# Mutating a nanobody against a GIY-YIG nuclease superfamily protein

Target, a GIY-YIG nuclease superfamily protein from Gammaproteobacteria (possibly a single domain): MRWFLYLIRTADNRLYTGITTDRLSPLLSASGGQRSESFNVGKARWQLAFSQEVGEHSLALRLEYRIKQLTKRQKERLVAGDGTFETLLESLRSD

Starting nanobody, numbered sequentially along the chain: QVQLVESGGGLVQAGGSLRLSCVVSGSTLDGYTLGWYRQAPGKQRELVAAIILEDFRIYVDSVKGRFTISKDNAKKTVYLQMNSLKPEDTADYFCNLGDAYSDDLDVWGQGTQVTVSS

Co-folded model of the target and the binder:
């Protein structure tokens, strides 16, 4: 079973971290051949800010815990691709 | 026709607990965004908790650790377990079910009042 880690950006610019086995394919409409990384939650529009497959559930849980400890600023740098994700993932795989 | 009916609100002392239920008729829960919102007098409606991506749960900071959103797909019911209630939690609580892909389905309940006394 493959697990994914996501960061979701809300309409008021908060970042939430989570894991799931569900890909965003159900959130990305295939009708008309279009894909979207944003979606409705109530009347607000939220964004998929970051998405990566992690692998096993235990690894995904450990990574989620580490990322949830980051400040908003650190999460923004992770989303921007500063290498934080890869560093955390490598450190957890080494264990 | 999709309808949402909230229940479980009431008057409770600070520190107490309540469990809200939102029963959905006319639709399943699978694949929809599900949310609990609240509105205090004179304030805008605000998100409290949401389920997206089937099992990705979001909580606003003011309720994290105290509230739990859950669902039962077979019973078509969304729950909000509210523990360690504070007077600041006093509001009308609304359930929402929506389609992430389009504006075709965006349904709200009529609300259930929660009043937390000190």
């Amino acid at each position: 079973m493959r697990w994914f880690l996501y960061l979701i950006r809300t309409a008021d610019n908060r970042l939430y971290t989570g894991i799931t086995t569900d890909r965003l394919s159900p959130l990305l409409s295939a009708s008309g051949g279009q894909r979207s990384e944003s979606f409705n939650v109530g009347k607000a529009r939220w964004q998929l800010a970051f998405s990566q497959e992690v692998g096993e559930h235990s690894l995904a849980l450990r990574l989620e815990y580490r990322i949830k400890q980051l400040t908003k600023r650190q999460k923004e740098r992770l989303v921007a691709g500063d290498g934080t994700f890869e560093t955390l993932l490598e450190s957890l795989r080494s264990d | 026709q999709v309808q949402l009916v909230e229940s479980g609100g009431g008057l409770v002392q600070a520190g107490g607990s309540l469990r809200l239920s939102c029963v959905v008729s006319g639709s399943t829960l699978d694949g929809y965004t599900l949310g609990w919102y609240r509105q205090a007098p004179g304030k805008q409606r605000e998100l409290v908790a949401a389920i997206i991506l089937e099992d990705f749960r979001i909580y606003v900071d003011s309720v994290k650790g105290r509230f739990t959103i859950s669902k039962d797909n077979a019973k078509k019911t969304v729950y909000l377990q509210m523990n360690s209630l504070k007077p600041e939690d006093t509001a009308d609580y609304f359930c929402n079910l929506g389609d992430a892909y389009s504006d075709d389905l965006d349904v709200w309940g009529q609300g259930t009042q929660v009043t937390v006394s000190s």

All structures and binding effects described here are computed by a model, not measured in a laboratory.

## Tyr101→Arg + Ser102→Asp

The predicted effect is strongly negative. In the starting CDR3, Tyr101 rests against target Pro26 and Leu27 and hydrogen-bonds to their backbone, while the backbone of Ser102 bonds to target Asn40. The candidate has no reliable placement on the target. Trading a ring for a charge beside nonpolar residues may contribute. The starting design remains the current lead.

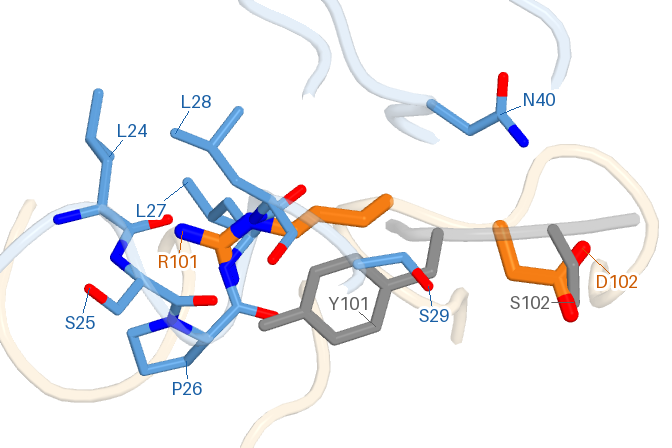
Tyr101→Arg + Ser102→Asp overlaid on the earlier pose near target Pro26, Leu27 and Asn40, with old side chains gray, new ones orange and target residues blue. In every panel, a dashed line is a polar contact in that particular model; the text follows the consensus of the predictions, so the two can differ.

## Ala50→Glu + Ile52→Leu

This pair has a large negative predicted effect and is dropped. In CDR2, Ala50 grazes target Val41, and Ile52 lies against target Ile8 and Phe39. The model cannot settle on a complex for the candidate. Burying a carboxylate in these hydrophobic surroundings is probably costly, although leucine's different branching could also matter.

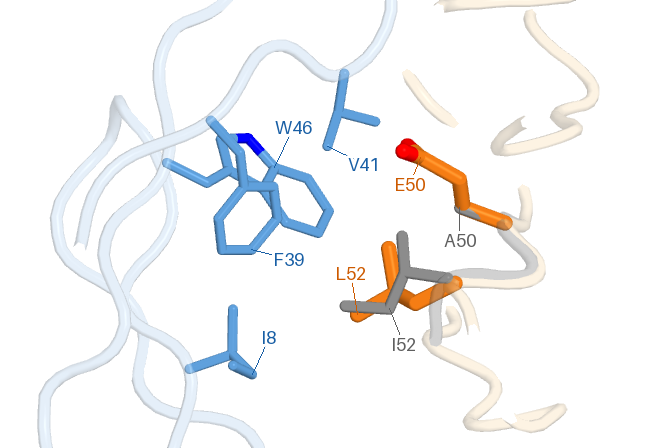
Ala50→Glu + Ile52→Leu overlaid on the earlier pose, with target Ile8, Phe39, Val41 and Trp46.

## Phe56→Met + Tyr101→Trp

The predicted effect is positive, and this candidate becomes the current lead. Phe56, in CDR2, covers target Tyr6, Ile8, Tyr16, Thr17 and Gly18; methionine keeps Ile8, Thr17 and Gly18. Trp101 gives up tyrosine's contacts with target Pro26 and Leu27 and packs on target Phe39, while binder Asp99 gains a backbone hydrogen bond to target Asn40. The larger ring may seat CDR3 better along this strand, but the two mutations' contributions cannot be separated.

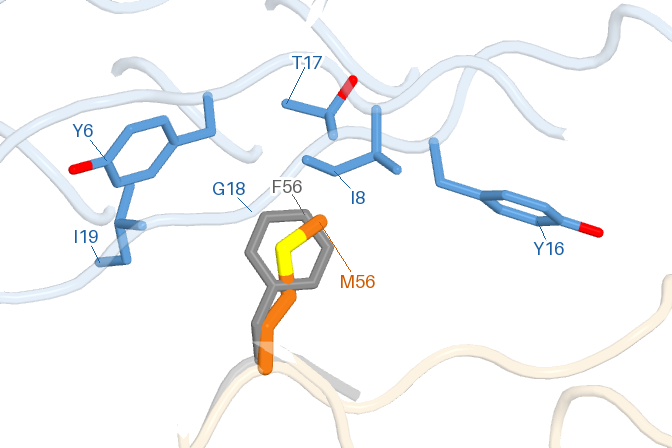
Phe56→Met beside target Tyr6, Ile8, Tyr16, Thr17 and Gly18.

## Ala50→Pro + Leu53→Phe + Ser102→Thr

Together these give a positive predicted effect, and all three are carried forward. Where alanine only brushes target Val41, Pro50 packs against both Val41 and Trp46. Leu53, by now only skimming target Ile8, Thr20 and Leu24, gives way to a ring that meets target Tyr6 and Phe39. Thr102 preserves the backbone bond to target Asn40. Fuller hydrophobic packing plausibly outweighs two losses: binder Asp55's hydrogen bond to target Thr20 and binder Met56's contact with target Gly18.

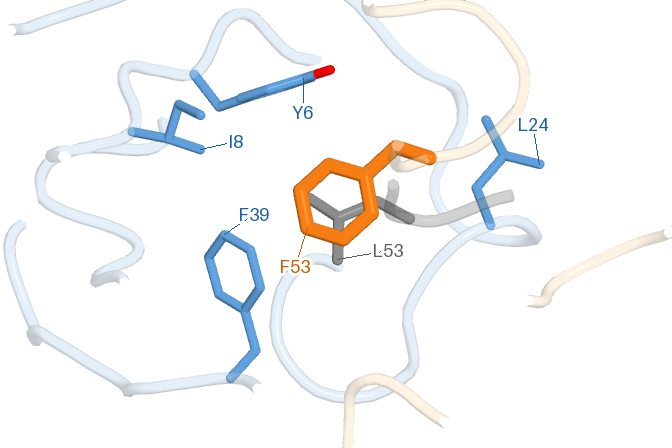
Leu53→Phe among target Tyr6, Ile8, Leu24 and Phe39.

## Thr102→Ile + Asp106→Glu

Here the predicted effect is negative, so the current lead stays. Ile102 loses the backbone hydrogen bond to target Asn40. Glu106, also in CDR3, keeps aspartate's salt bridge to target Lys43, but framework Trp108 comes away from that lysine. Binder Asp103 gains a salt bridge to target Arg45, which apparently does not compensate.

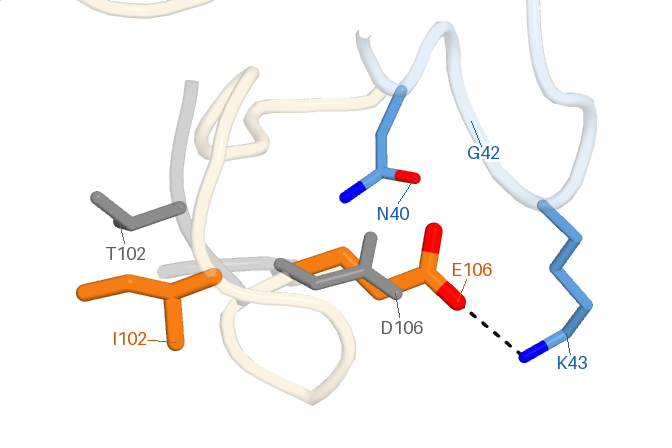
Thr102→Ile + Asp106→Glu near target Asn40, Gly42 and Lys43.

## Ile58→Val + Asp99→Tyr

This candidate is set aside with a negative predicted effect. In CDR2, the smaller Val58 still reaches target Tyr16 and Trp46. Tyr99 swaps a backbone bond to target Asn40 for packing on target Phe39, and binder Ala100, Thr102 and Asp103 all lose their bonds to Asn40 too. New packing appears at binder Tyr37, Leu47 and Phe53, but the hydrogen-bond network seems to be worth more.

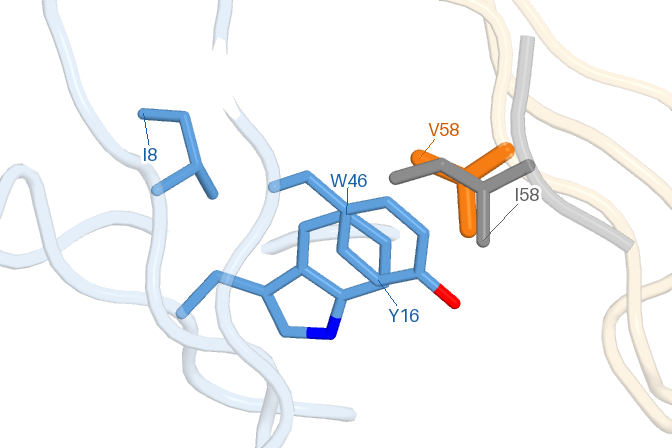
Ile58→Val beside target Ile8, Tyr16 and Trp46.

## Pro50→Ser + Phe53→Tyr + Met56→Arg

The predicted effect is sharply negative, and none is kept. In the current lead, these three CDR2 residues span target Val41, Trp46, Phe39, Tyr6, Ile8, Tyr16 and Thr17. The candidate adds two hydroxyls and a positive charge, and no dependable pose emerges. Such polar groups would likely shed water without finding enough partners on this largely nonpolar surface.

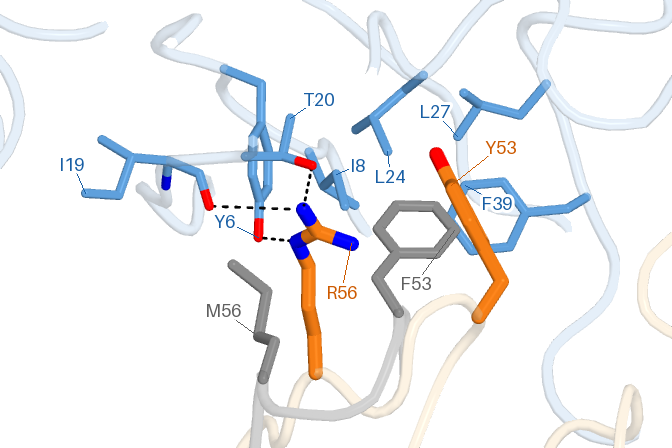
Phe53→Tyr + Met56→Arg near target Tyr6, Ile8, Leu24 and Phe39.

## Thr33→Ala + Phe53→Asn + Met56→Tyr

A large negative effect is predicted, leaving the current lead in place. Alanine shortens the CDR1 side chain that touches target Val41, asparagine removes the ring against target Tyr6 and Phe39, and tyrosine puts a rigid ring where methionine fits over target Ile8 and its neighbors. With the candidate's placement uncertain, lost packing is only a possible explanation.

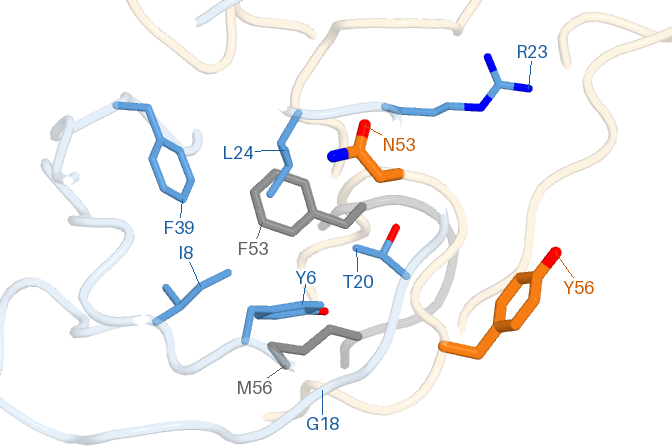
Phe53→Asn + Met56→Tyr with target Tyr6, Ile8, Leu24 and Phe39.

## Ile52→Thr + Trp101→Tyr

The pair is discarded, its predicted effect strongly negative. In the current lead, Ile52 contacts target Ile8, Phe39 and Trp46, and Trp101 contacts target Leu27 and Phe39. The candidate yields no trustworthy complex. Both replacements are smaller and carry a hydroxyl, so they may weaken the packing around target Phe39 from two sides.

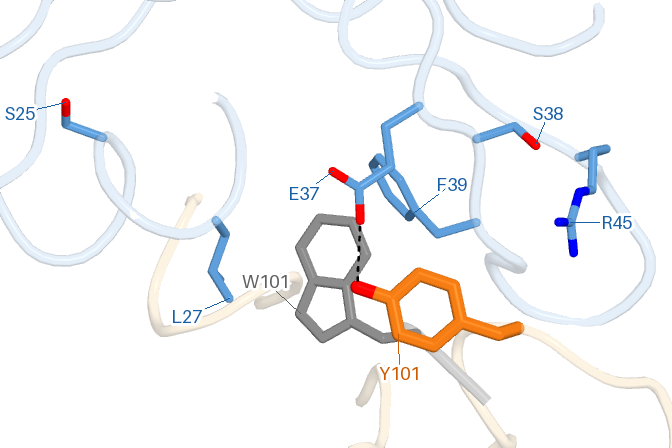
Trp101→Tyr near target Ser25, Leu27 and Phe39.

## Phe53→Leu + Asp103→Asn + Asp106→Pro

These mutations have a heavily negative predicted effect and are not retained. They remove the ring on target Tyr6 and Phe39, neutralize the CDR3 residue bonded to target Asn40, and eliminate the acid paired with target Lys43. Proline also restricts the loop's backbone. The model finds no convincing pose, and any of the three could be responsible.

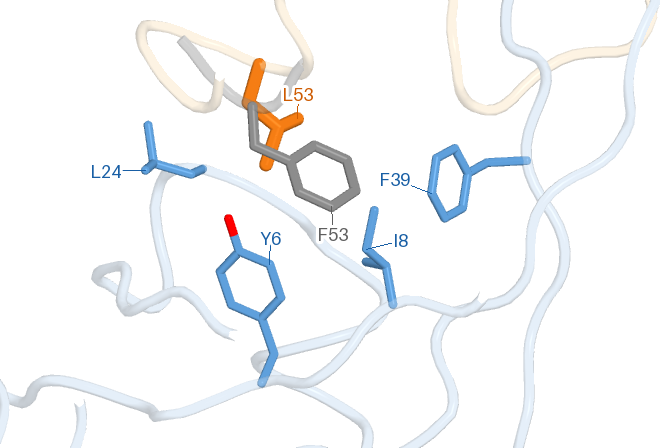
Phe53→Leu overlaid on the earlier pose, with target Tyr6, Ile8, Leu24 and Phe39.

## Ile58→Asn + Asn96→Ile + Ala100→His

The predicted effect is negative by a wide margin, and the current lead stands. Ile58 lies on target Tyr16 and Trp46, while Asn96, at the base of CDR3, just reaches target Gly42. Ala100 touches target Phe39 and bonds backbone to backbone with target Asn40. The candidate cannot be placed reliably; an amide may suit the aromatic pair poorly, and histidine may crowd the strand.

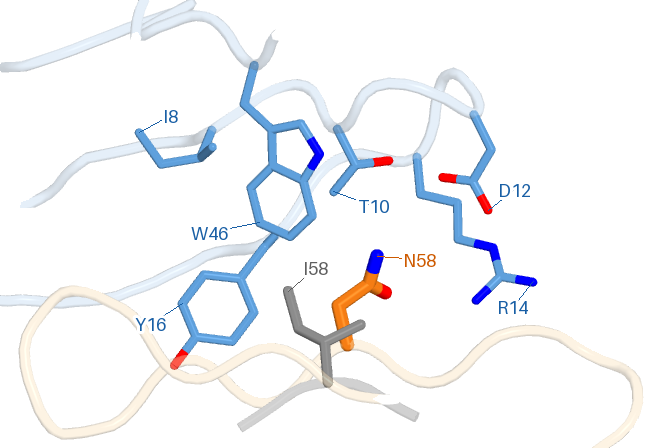
Ile58→Asn near target Ile8, Tyr16 and Trp46.

## Glu54→Asp + Asn96→Ser

The predicted effect is positive, making this the current lead. Glu54, in CDR2, only grazes target Leu24, as Asn96 does target Gly42, and neither shorter replacement holds a steady contact. The contacts therefore do not explain the gain, though trimming the edge of the interface might let neighboring residues settle.

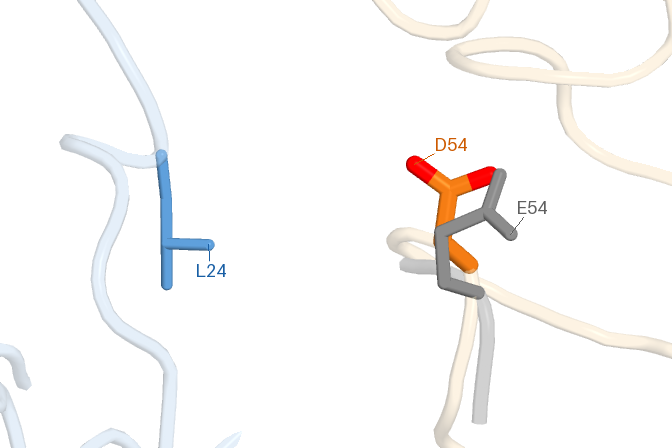
Glu54→Asp beside target Leu24.

## Asp55→Ser + Thr102→Tyr

With a strongly negative predicted effect, this candidate is dropped. Asp55 skims target Ile19, and serine touches Ile19 and Tyr6 just as lightly. Tyr102 retains the backbone bond to target Asn40. Such small differences leave the size of the setback unexplained.

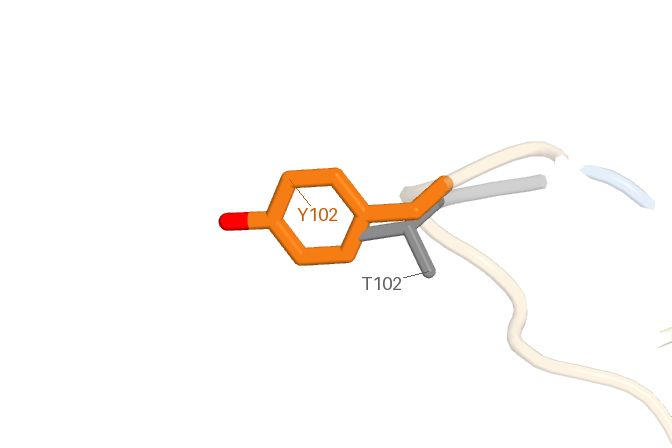
Thr102→Tyr, with no target residue close enough to be drawn.

## Phe53→Met + Asp99→Ser

The model predicts a large negative effect, so the current lead is unchanged. Phe53 now bridges target Tyr6, Leu24 and Phe39, whereas methionine holds only Leu24. Ser99 keeps the backbone bond to target Asn40, but binder Trp108 loses its packing on target Lys43. The lost aromatic contacts are a plausible cause, suggesting that hydrophobicity alone is not enough at position 53.

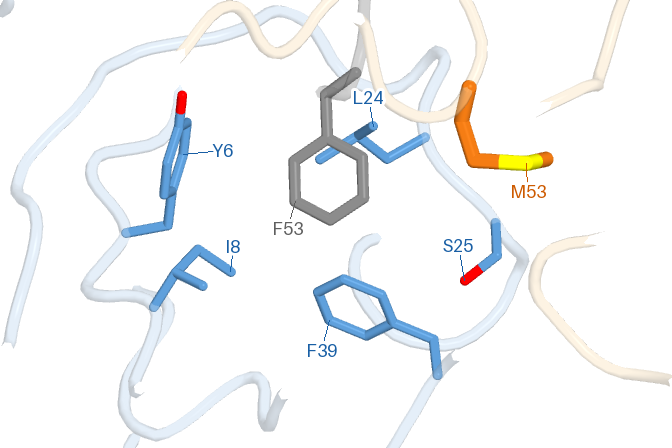
Phe53→Met among target Tyr6, Leu24 and Phe39.

## Phe53→Ala + Asp55→Leu

For this pair the predicted effect is steeply negative, and neither mutation is kept. Alanine is too short to replace the ring among target Tyr6, Leu24 and Phe39, and leucine removes a charge near target Ile19. No reliable pose is found, so there is no sign that the added leucine makes up for the missing ring.

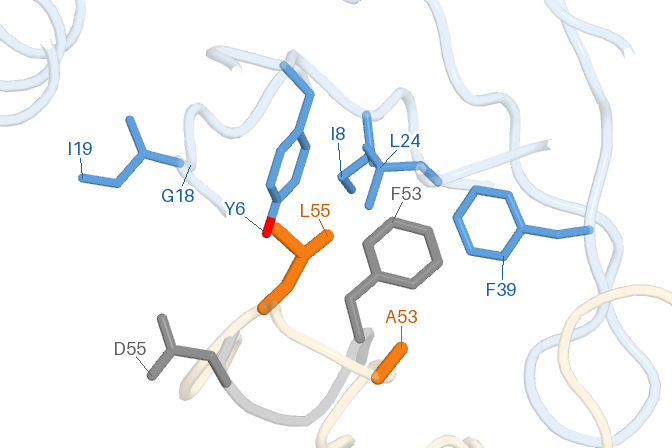
Phe53→Ala + Asp55→Leu overlaid on the earlier pose, with target Tyr6, Ile19, Leu24 and Phe39.

## Trp101→Tyr + Asp103→Lys

The current lead stays, as the predicted effect is strongly negative. Trp101 now packs on target Leu24, Ser25 and Phe39 and hydrogen-bonds to the Leu24 backbone. Tyrosine trades all this for target Leu27, which binder Phe53 also picks up. Lys103 loses aspartate's hydrogen bond to target Asn40, and its positive charge may be unwelcome near target Arg45.

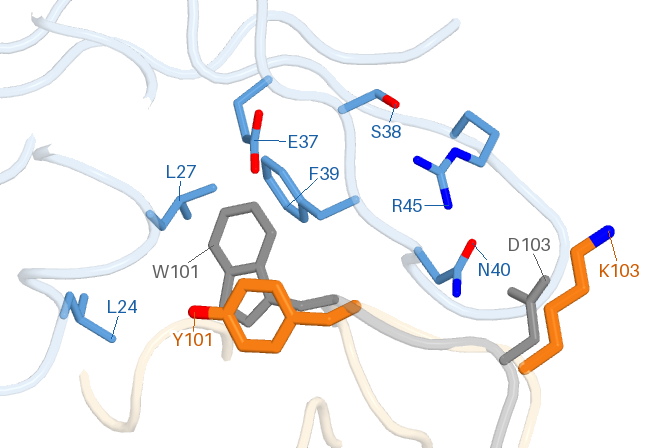
Trp101→Tyr + Asp103→Lys with target Leu24, Leu27, Phe39, Asn40 and Arg45.

## Thr33→Ser + Met56→Phe

A large negative predicted effect rules this candidate out. Ser33 exchanges packing on target Val41 for a hydrogen bond to the backbone of target Asn40. Phe56 keeps most of methionine's partners, swapping target Tyr16 for Gly18. Meanwhile binder Phe53 leaves target Tyr6, and binder Asp54 comes close to the like-charged target Asp22. The stiffer ring may displace CDR2, although the change at position 33 could also contribute.

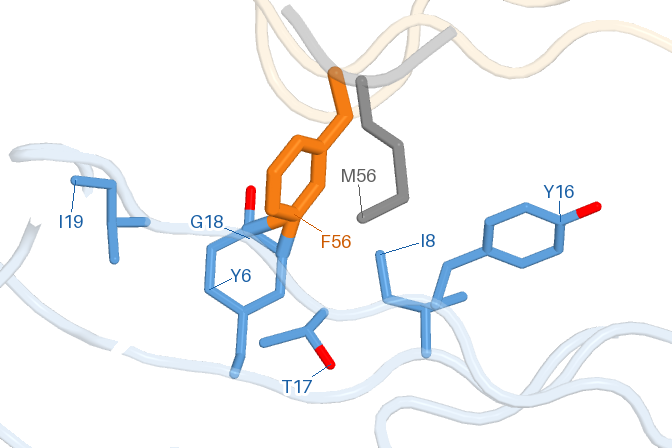
Met56→Phe beside target Tyr6, Ile8, Tyr16, Thr17 and Gly18.

## Pro50→Tyr + Asp103→Thr

The predicted effect is deeply negative, and the pair is not adopted. Tyrosine is probably too bulky for proline's place against target Val41 and Trp46, while threonine replaces the carboxylate that bonds to target Asn40. Without a dependable pose, neither explanation can be confirmed.

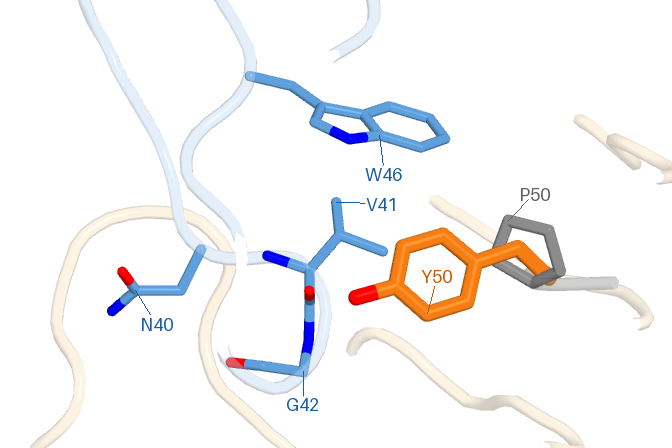
Pro50→Tyr overlaid on the earlier pose, with target Asn40, Val41, Gly42 and Trp46.

## The final design and what this target wants

The best design carries Ala50→Pro + Leu53→Phe + Glu54→Asp + Phe56→Met + Asn96→Ser + Tyr101→Trp + Ser102→Thr. Its predicted binding is far better than the starting nanobody's, with moderate confidence in the modelled interface.

Final sequence: QVQLVESGGGLVQAGGSLRLSCVVSGSTLDGYTLGWYRQAPGKQRELVAPIIFDDMRIYVDSVKGRFTISKDNAKKTVYLQMNSLKPEDTADYFCSLGDAWTDDLDVWGQGTQVTVSS

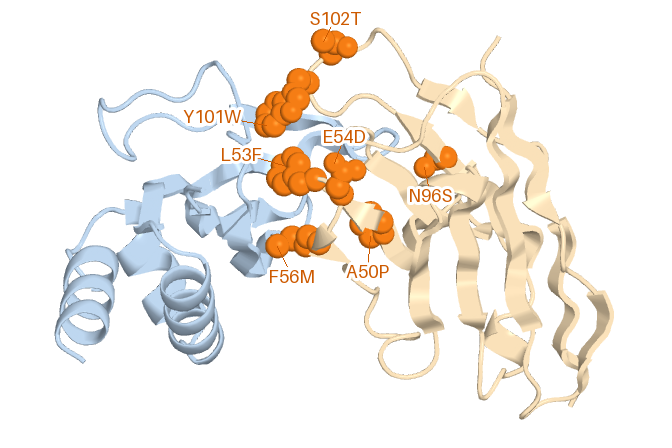
The whole final complex, with the target pale blue, the binder pale orange and the side chains that differ from the start as orange spheres.

The predictions favor a closely fitted hydrophobic CDR2: compact proline at 50 against target Val41 and Trp46, phenylalanine at 53 against target Tyr6, Leu24 and Phe39, and flexible methionine at 56 over target Tyr6, Ile8, Tyr16 and Thr17. Isoleucines at 52 and 58, with binder Thr33 and Leu47, complete the packing.

In CDR3, they favor tryptophan at 101, reaching target Leu24 and Phe39, and a loop that holds target Asn40 through the backbones of binder Asp99, Ala100 and Thr102 and a hydrogen bond from Asp103. Binder Asp61 and Asp106 supply acids for target Arg14 and Lys43, and binder Trp108 packs on that lysine.

The predictions argue against polar or charged groups in the CDR2 hydrophobic patch, losing the ring at 53, and bulky residues at 50, 99, 100 or 102. Because every candidate combines mutations, these preferences are inferences from combinations, and no single mutation's effect is established.